# Fitting a nanobody to a strand edge and a helical face

A site built from both strand and helix poses two chemical problems at once. An exposed strand offers backbone groups that need precisely placed hydrogen-bond partners, while a helix presents side chains, here a mixture of greasy and acidic ones. Our example was a PqqD family protein of the HPr-rel-A system, from unclassified Elusimicrobiota, possibly a single domain of it.

The target sequence: MADIKHWNLSETGMAFDPQTGESFHLNPAAKAIIERLRRGLPDEQIAAEIAKQFRIDPDRALADVLVFKVEIDIIRSAA

The starting nanobody, 113 residues long: DVQLQASGGGSVQAGGSLRLSCVASQNTLSWHFTGWYRQVPGSQRERVALIRRFMFIYAGSVEGRFTISRDNAKNSIYLQMNNLKPEDSAVYYCRAGNNPLYWGQGTQVTVSS

Every structure here was computed, and any effect on binding is a prediction rather than a measurement. Residues are numbered sequentially along each chain, without an antibody numbering scheme.

In the starting model, the binder's CDR2 and the framework just after it ran alongside the target's strand, with backbone hydrogen bonds to Gly21, Ser23, His25 and the following loop residue, Asn27. Each candidate was built on the baseline, the best design up to that point, and compared with it.

## CDR2 and the strand edge

The first candidate, Y58G/A59S, ranked far lower than the baseline. The binder's Tyr58 had paired its backbone with the target's Ser23 and laid its ring against His25, while Ala59 only grazed Gly21 and Glu22. The edited binder had no reliable docking position. Glycine removes the ring and loosens the backbone, either of which could have upset the pairing, although Ser59 may have contributed.

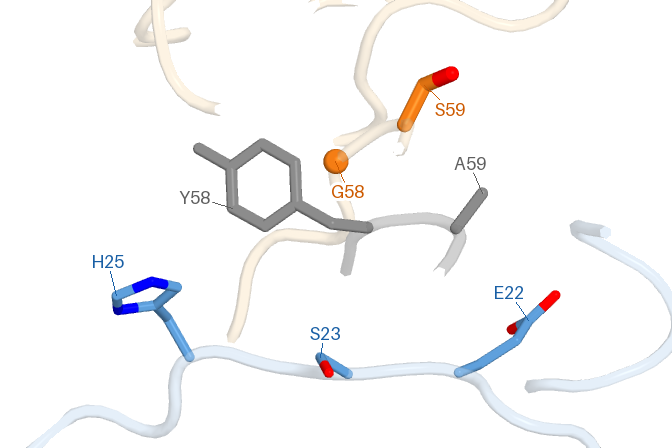
Y58G/A59S near the target's Glu22, Ser23 and His25, with old side chains in gray, new ones in orange and target residues in blue. Each close-up shows one of several predicted models, with close polar atoms joined by dashes; the text goes by what most predictions agree on, which may be fewer bonds.

F54L/I57F came out far behind in the prediction. The binder's Phe54 had rested against the target's Ala30, Asp64, Val67 and Phe68, and its Ile57 against Glu22, Phe24 and Ile75. Both sites stayed hydrophobic, but one side chain shrank as the other grew. No trustworthy complex emerged to show which change mattered.

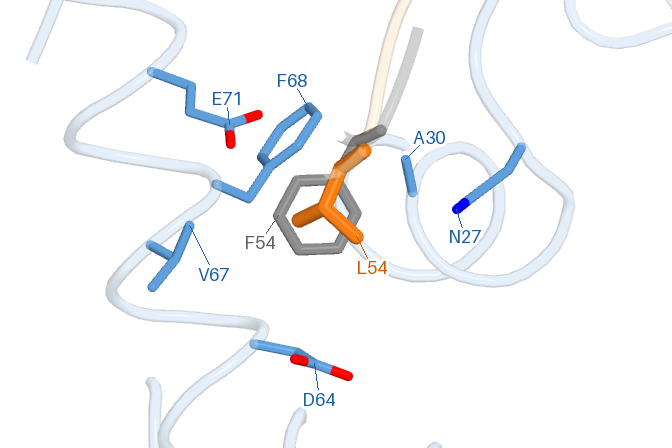
F54L with the target's Ala30, Asp64, Val67 and Phe68.

F33V/Y58R was expected to reduce affinity. In CDR1, Phe33 had covered the target's Ile74 and Ala78, whereas the shorter valine hardly reached Ile74. The binder's Arg58 kept the backbone bond to Ser23 but traded ring packing on His25 for a hydrogen bond. Losing two aromatic surfaces plausibly cost more than that bond returned.

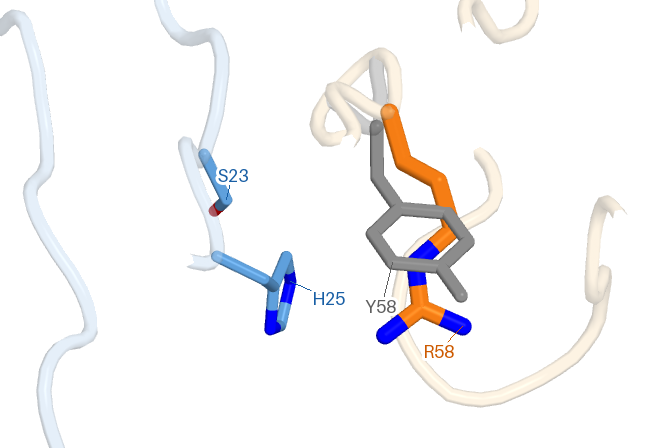
Y58R beside the target's Ser23 and His25.

With F56Y/I57F, the ranking fell far lower, and the model could not place the binder with confidence. The binder's Phe56 had held the target's His25 through its backbone, a bond that tyrosine could in principle also make. Suspicion therefore fell on Phe57, now shared by two undocked candidates. Its ring may have been too bulky beside the target's Phe24 and Ile75, though it was never tested alone.

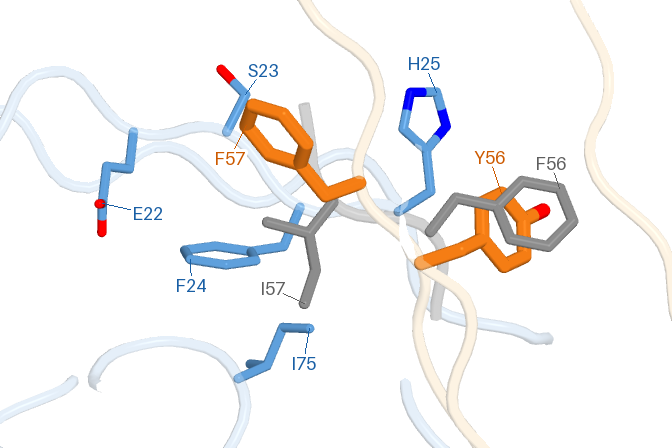
F56Y/I57F near the target's Glu22, Phe24, His25 and Ile75.

R53K/M55Q was expected to reduce affinity sharply, and it too lacked a dependable pose. The binder's Arg53 had formed a salt bridge with the target's Asp64, and Met55 had nestled among Leu26, Phe68 and Ile72. Lysine preserves the charge, though with different reach and geometry. Glutamine seemed the more disruptive edit, since it would bring a polar amide into greasy surroundings.

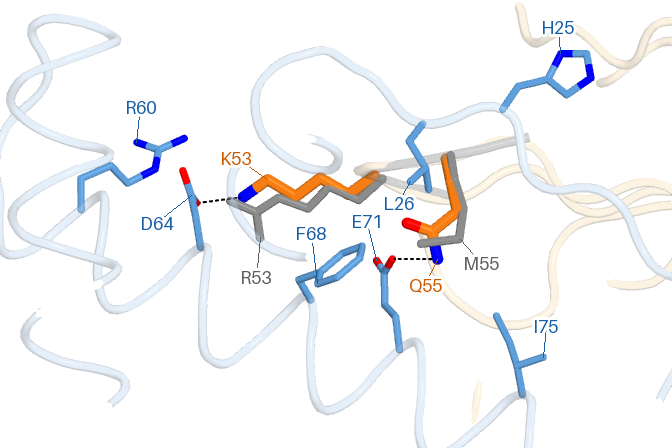
R53K/M55Q with the target's Leu26, Asp64 and Phe68.

I57K/Y58Q ranked lower. The binder's Lys57 still lay against the target's Phe24 and Ile75, and it added a salt bridge to Glu22 and a hydrogen bond to the Ile75 backbone. However, the binder's Arg47 lost its own bridge to Glu22. Gln58 hydrogen-bonded to His25, but the backbone links from binder positions 58 and 60 to Ser23 and Gly21 disappeared. The new polar contacts apparently did not repay a frayed strand pairing.

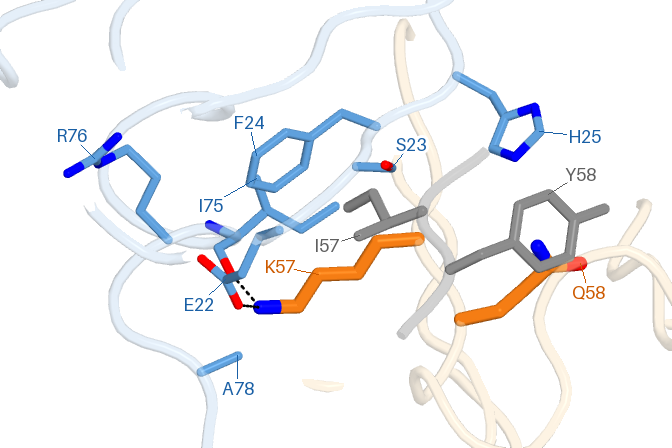
I57K/Y58Q with the target's Glu22, Ser23, Phe24, His25 and Ile75.

The smaller polar pair I57S/Y58N also came out behind in the prediction. Ser57 kept only the target's Phe24 among isoleucine's packing partners, and Asn58 merely brushed Ser23 and His25. Both backbone links at this end were lost again, suggesting that side-chain packing had helped hold the strands together.

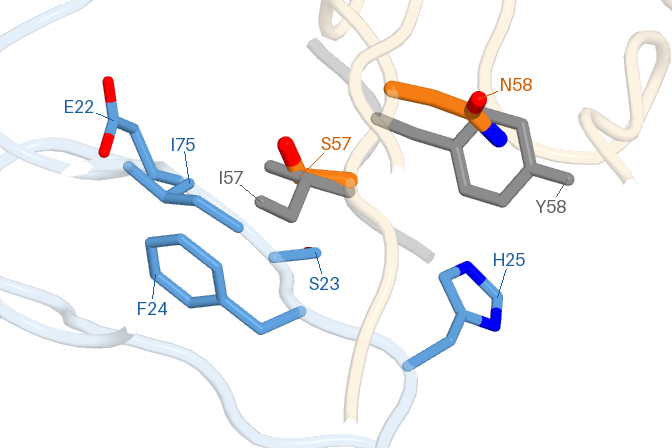
I57S/Y58N beside the target's Ser23, Phe24, His25 and Ile75.

F54Y/Y58F ranked about level with the baseline. Phe58 reproduced tyrosine's contacts with the target's Ser23 and His25, so the hydroxyl there looked dispensable. The binder's Tyr54 gained a hydrogen bond to Asp64 and stayed on Phe68, but gave up packing against Ala30 and Val67, perhaps an even trade. Neither edit was kept.

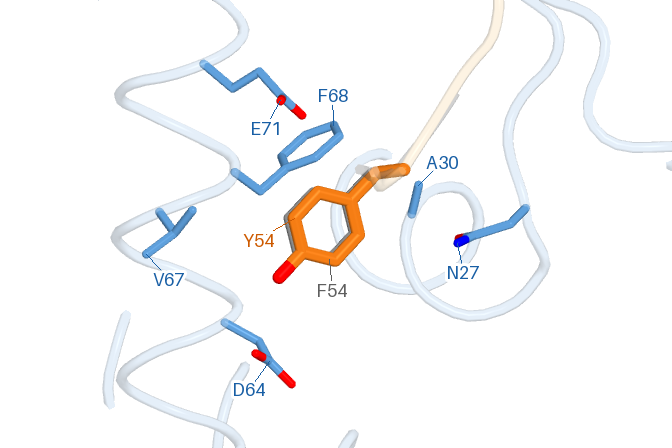
F54Y among the target's Ala30, Asp64, Val67 and Phe68.

For F56M/Y58S, the prediction was reduced affinity. Both backbone bonds survived, and the binder's Met56 even picked up packing against the target's His25. Ser58, however, could not cover His25 as tyrosine had. This fitted the emerging pattern, in which every candidate without a ring at binder position 58 had fallen behind, albeit always with a second edit present.

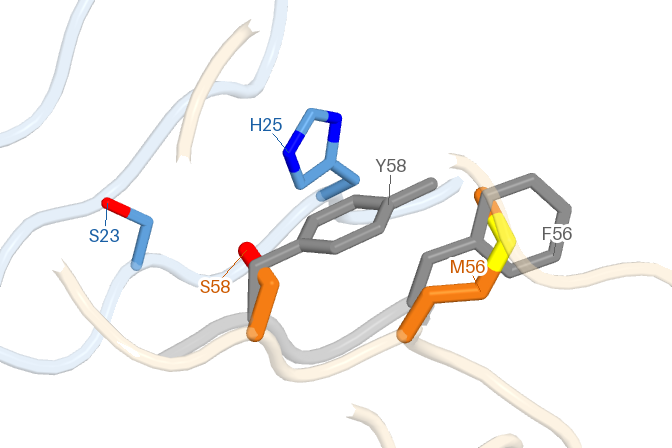
F56M/Y58S beside the target's Ser23 and His25.

F56I/I57V came out ahead in the prediction and became the new baseline. The binder's Ile56 retained the backbone bond to His25. Val57 still packed against the target's Glu22 and Phe24 but released Ile75, which the binder's Met55 now touched. The contacts alone did not explain the gain. Isoleucine and valine both branch at the beta carbon and favor extended backbones, so the added branching at position 56 may have steadied the strand.

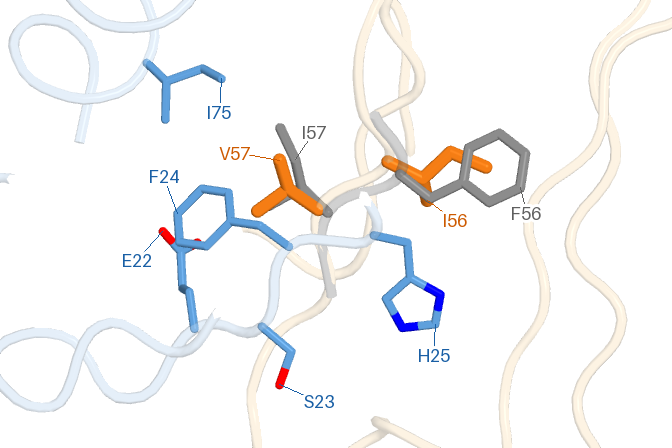
F56I/I57V with the target's Glu22, Phe24, His25 and Ile75.

## The tip of CDR2 and the helical face

R53A/M55L ranked lower than this baseline. The binder's Arg53 had sat near the target's like-charged Arg60, and alanine removed that possible repulsion. It also removed the salt bridge to Asp64, and the backbone bond to Asn27 went too. Leu55 kept the target's Leu26, Phe68 and Ile75 but missed Ile72. The lost polar contacts offered a likely explanation, though the two edits were not separated.

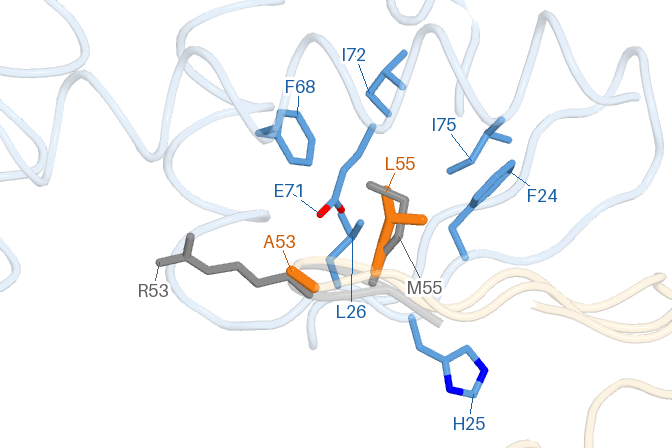
R53A/M55L with the target's Leu26, Phe68, Glu71, Ile72 and Ile75.

F54W/N98L left predicted affinity essentially unchanged and was not adopted. Trp54 kept phenylalanine's packing partners and added the target's Asn27, but the backbone bonds from binder positions 53 and 54 to Glu71 were lost. In CDR3, Leu98 only skimmed the target's Ile74, as asparagine had. Extra hydrophobic bulk seemed to buy little at these positions.

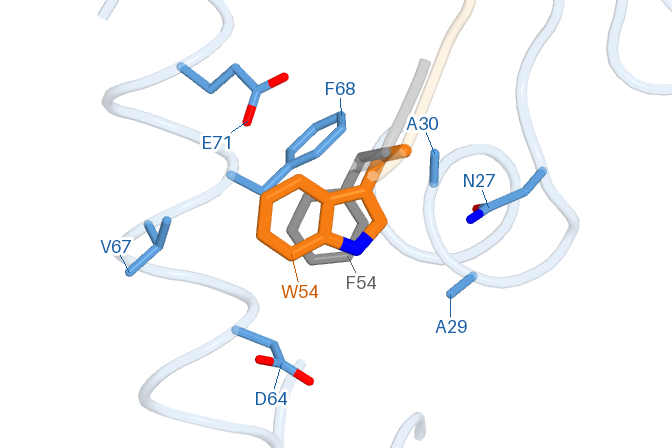
F54W among the target's Asn27, Ala30, Val67, Phe68 and Glu71.

R52G/F54L was expected to enhance affinity greatly, and it took over as the baseline. The binder's Arg52 had packed on the target's Glu71 and formed a salt bridge with it, while glycine made almost no contact. Leu54 gave up packing on Ala30 and Glu71 but held Asp64, Val67 and Phe68, along with its backbone bonds to Asn27 and Glu71.

The neighbors gained contacts, as the binder's Phe33 settled against Glu71, Arg53 reached Val67, and Arg47 bonded to the Ser77 backbone. Removing a long side chain may have let the surfaces seat better, or glycine may have eased the turn. Leu54's success in this company also pointed further toward Phe57 as the trouble in F54L/I57F.

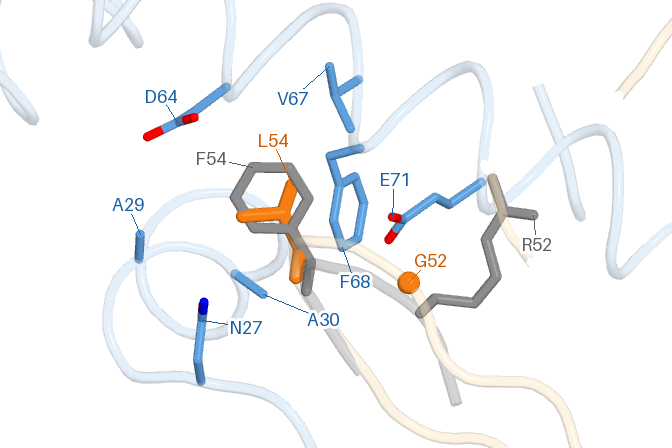
R52G/F54L with the target's Asn27, Asp64, Val67, Phe68 and Glu71.

G52R/R95K came out far behind in the prediction. The restored Arg52 leaned on the target's Glu71 without recovering its salt bridge, and the binder's new contacts with Val67 and Ser77 vanished. In CDR3, Arg95 had only grazed Ile74 and Ala79, and lysine made no lasting contact. The reversal supported an important role for Gly52, although an indirect effect of Lys95 could not be excluded.

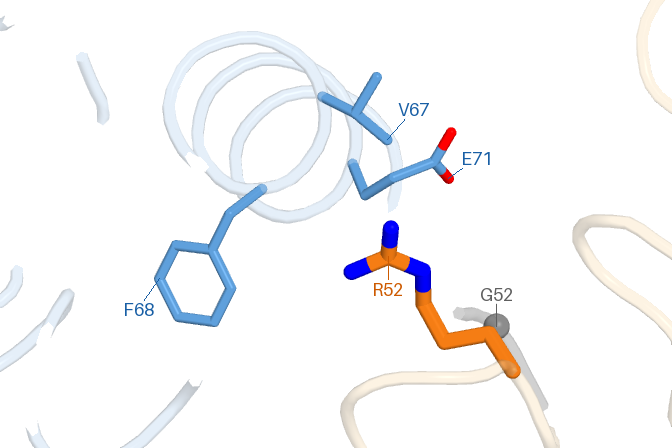
G52R beside the target's Val67, Phe68 and Glu71.

L54I/M55R ranked far lower, with no convincing bound arrangement. The binder's Met55 had been lying against the target's Leu26, Phe68 and Ile75, where arginine would bring a charge that is costly to bury. That echoed the candidate carrying Gln55. Isoleucine's branching close to the backbone might also have fitted poorly where Leu54 had met Val67 and Phe68.

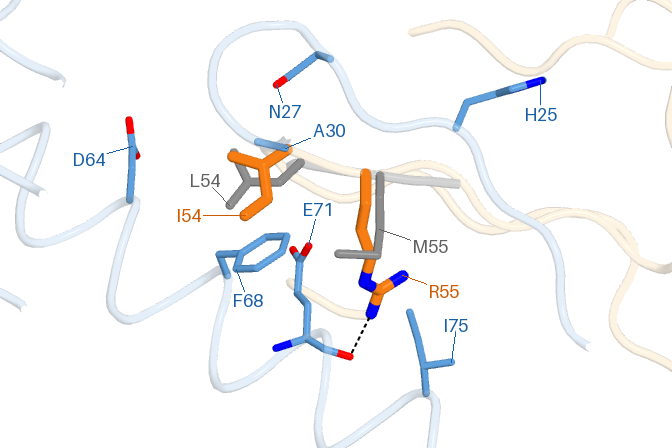
L54I/M55R near the target's Asn27, Asp64, Phe68 and Ile75.

## CDR1 and CDR3 at the end of the helix

F33L/N98G finished about even in the prediction, leaving the baseline in place. The binder's Leu33 covered the same target residues as phenylalanine, namely Glu71, Ile74 and Ile75, which suggested that reach mattered more here than aromaticity. Gly98 gave up most of the contact that Asn98 had by then made with Ile74, at no evident cost.

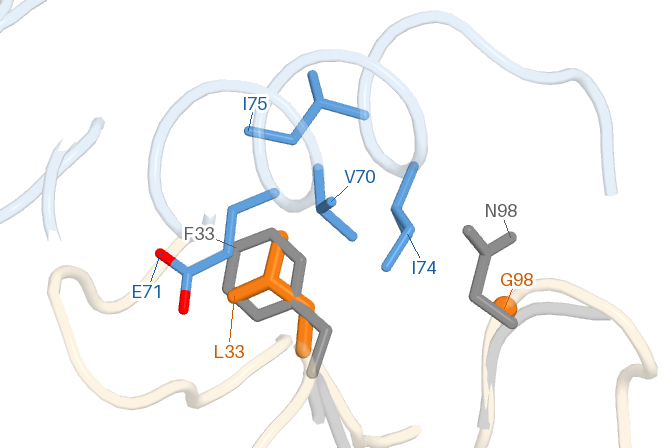
F33L/N98G with the target's Glu71, Ile74 and Ile75.

## The whole interface

The best design carried R52G/F54L/F56I/I57V, all in CDR2. It ranked far higher than the starting nanobody, and its interface was predicted with confidence.

Its sequence: DVQLQASGGGSVQAGGSLRLSCVASQNTLSWHFTGWYRQVPGSQRERVALIGRLMIVYAGSVEGRFTISRDNAKNSIYLQMNNLKPEDSAVYYCRAGNNPLYWGQGTQVTVSS

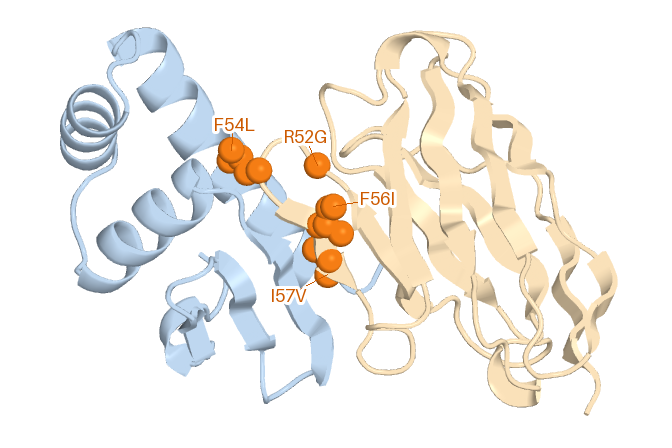
The final complex, with the target in pale blue, the binder in pale orange and the side chains that differ from the start as orange spheres.

Along the strand edge, the predictions favored unbroken backbone pairing from binder positions 54, 56, 58 and 60 to the target's Asn27, His25, Ser23 and Gly21. They favored compact, branched hydrophobic side chains at 56 and 57, and an aromatic ring at 58 to cover His25.

On the helical face, they favored glycine at binder position 52, together with leucine at 54 against the target's Val67 and Phe68. Methionine suited position 55, among Leu26, Phe68 and Ile75, and phenylalanine or leucine suited position 33, over Ile74. The best design also kept Arg53 and Arg47 as partners for the target's Asp64 and Glu22, while position 98 seemed tolerant.

Because the edits came in pairs, the warnings remained inferences. The predictions argued against polar or charged side chains at 55, bulky or polar ones at 57, and loss of the ring at 58. They also disfavored arginine at 52, where even a salt bridge appeared to be worth less than a better fit for the surrounding residues.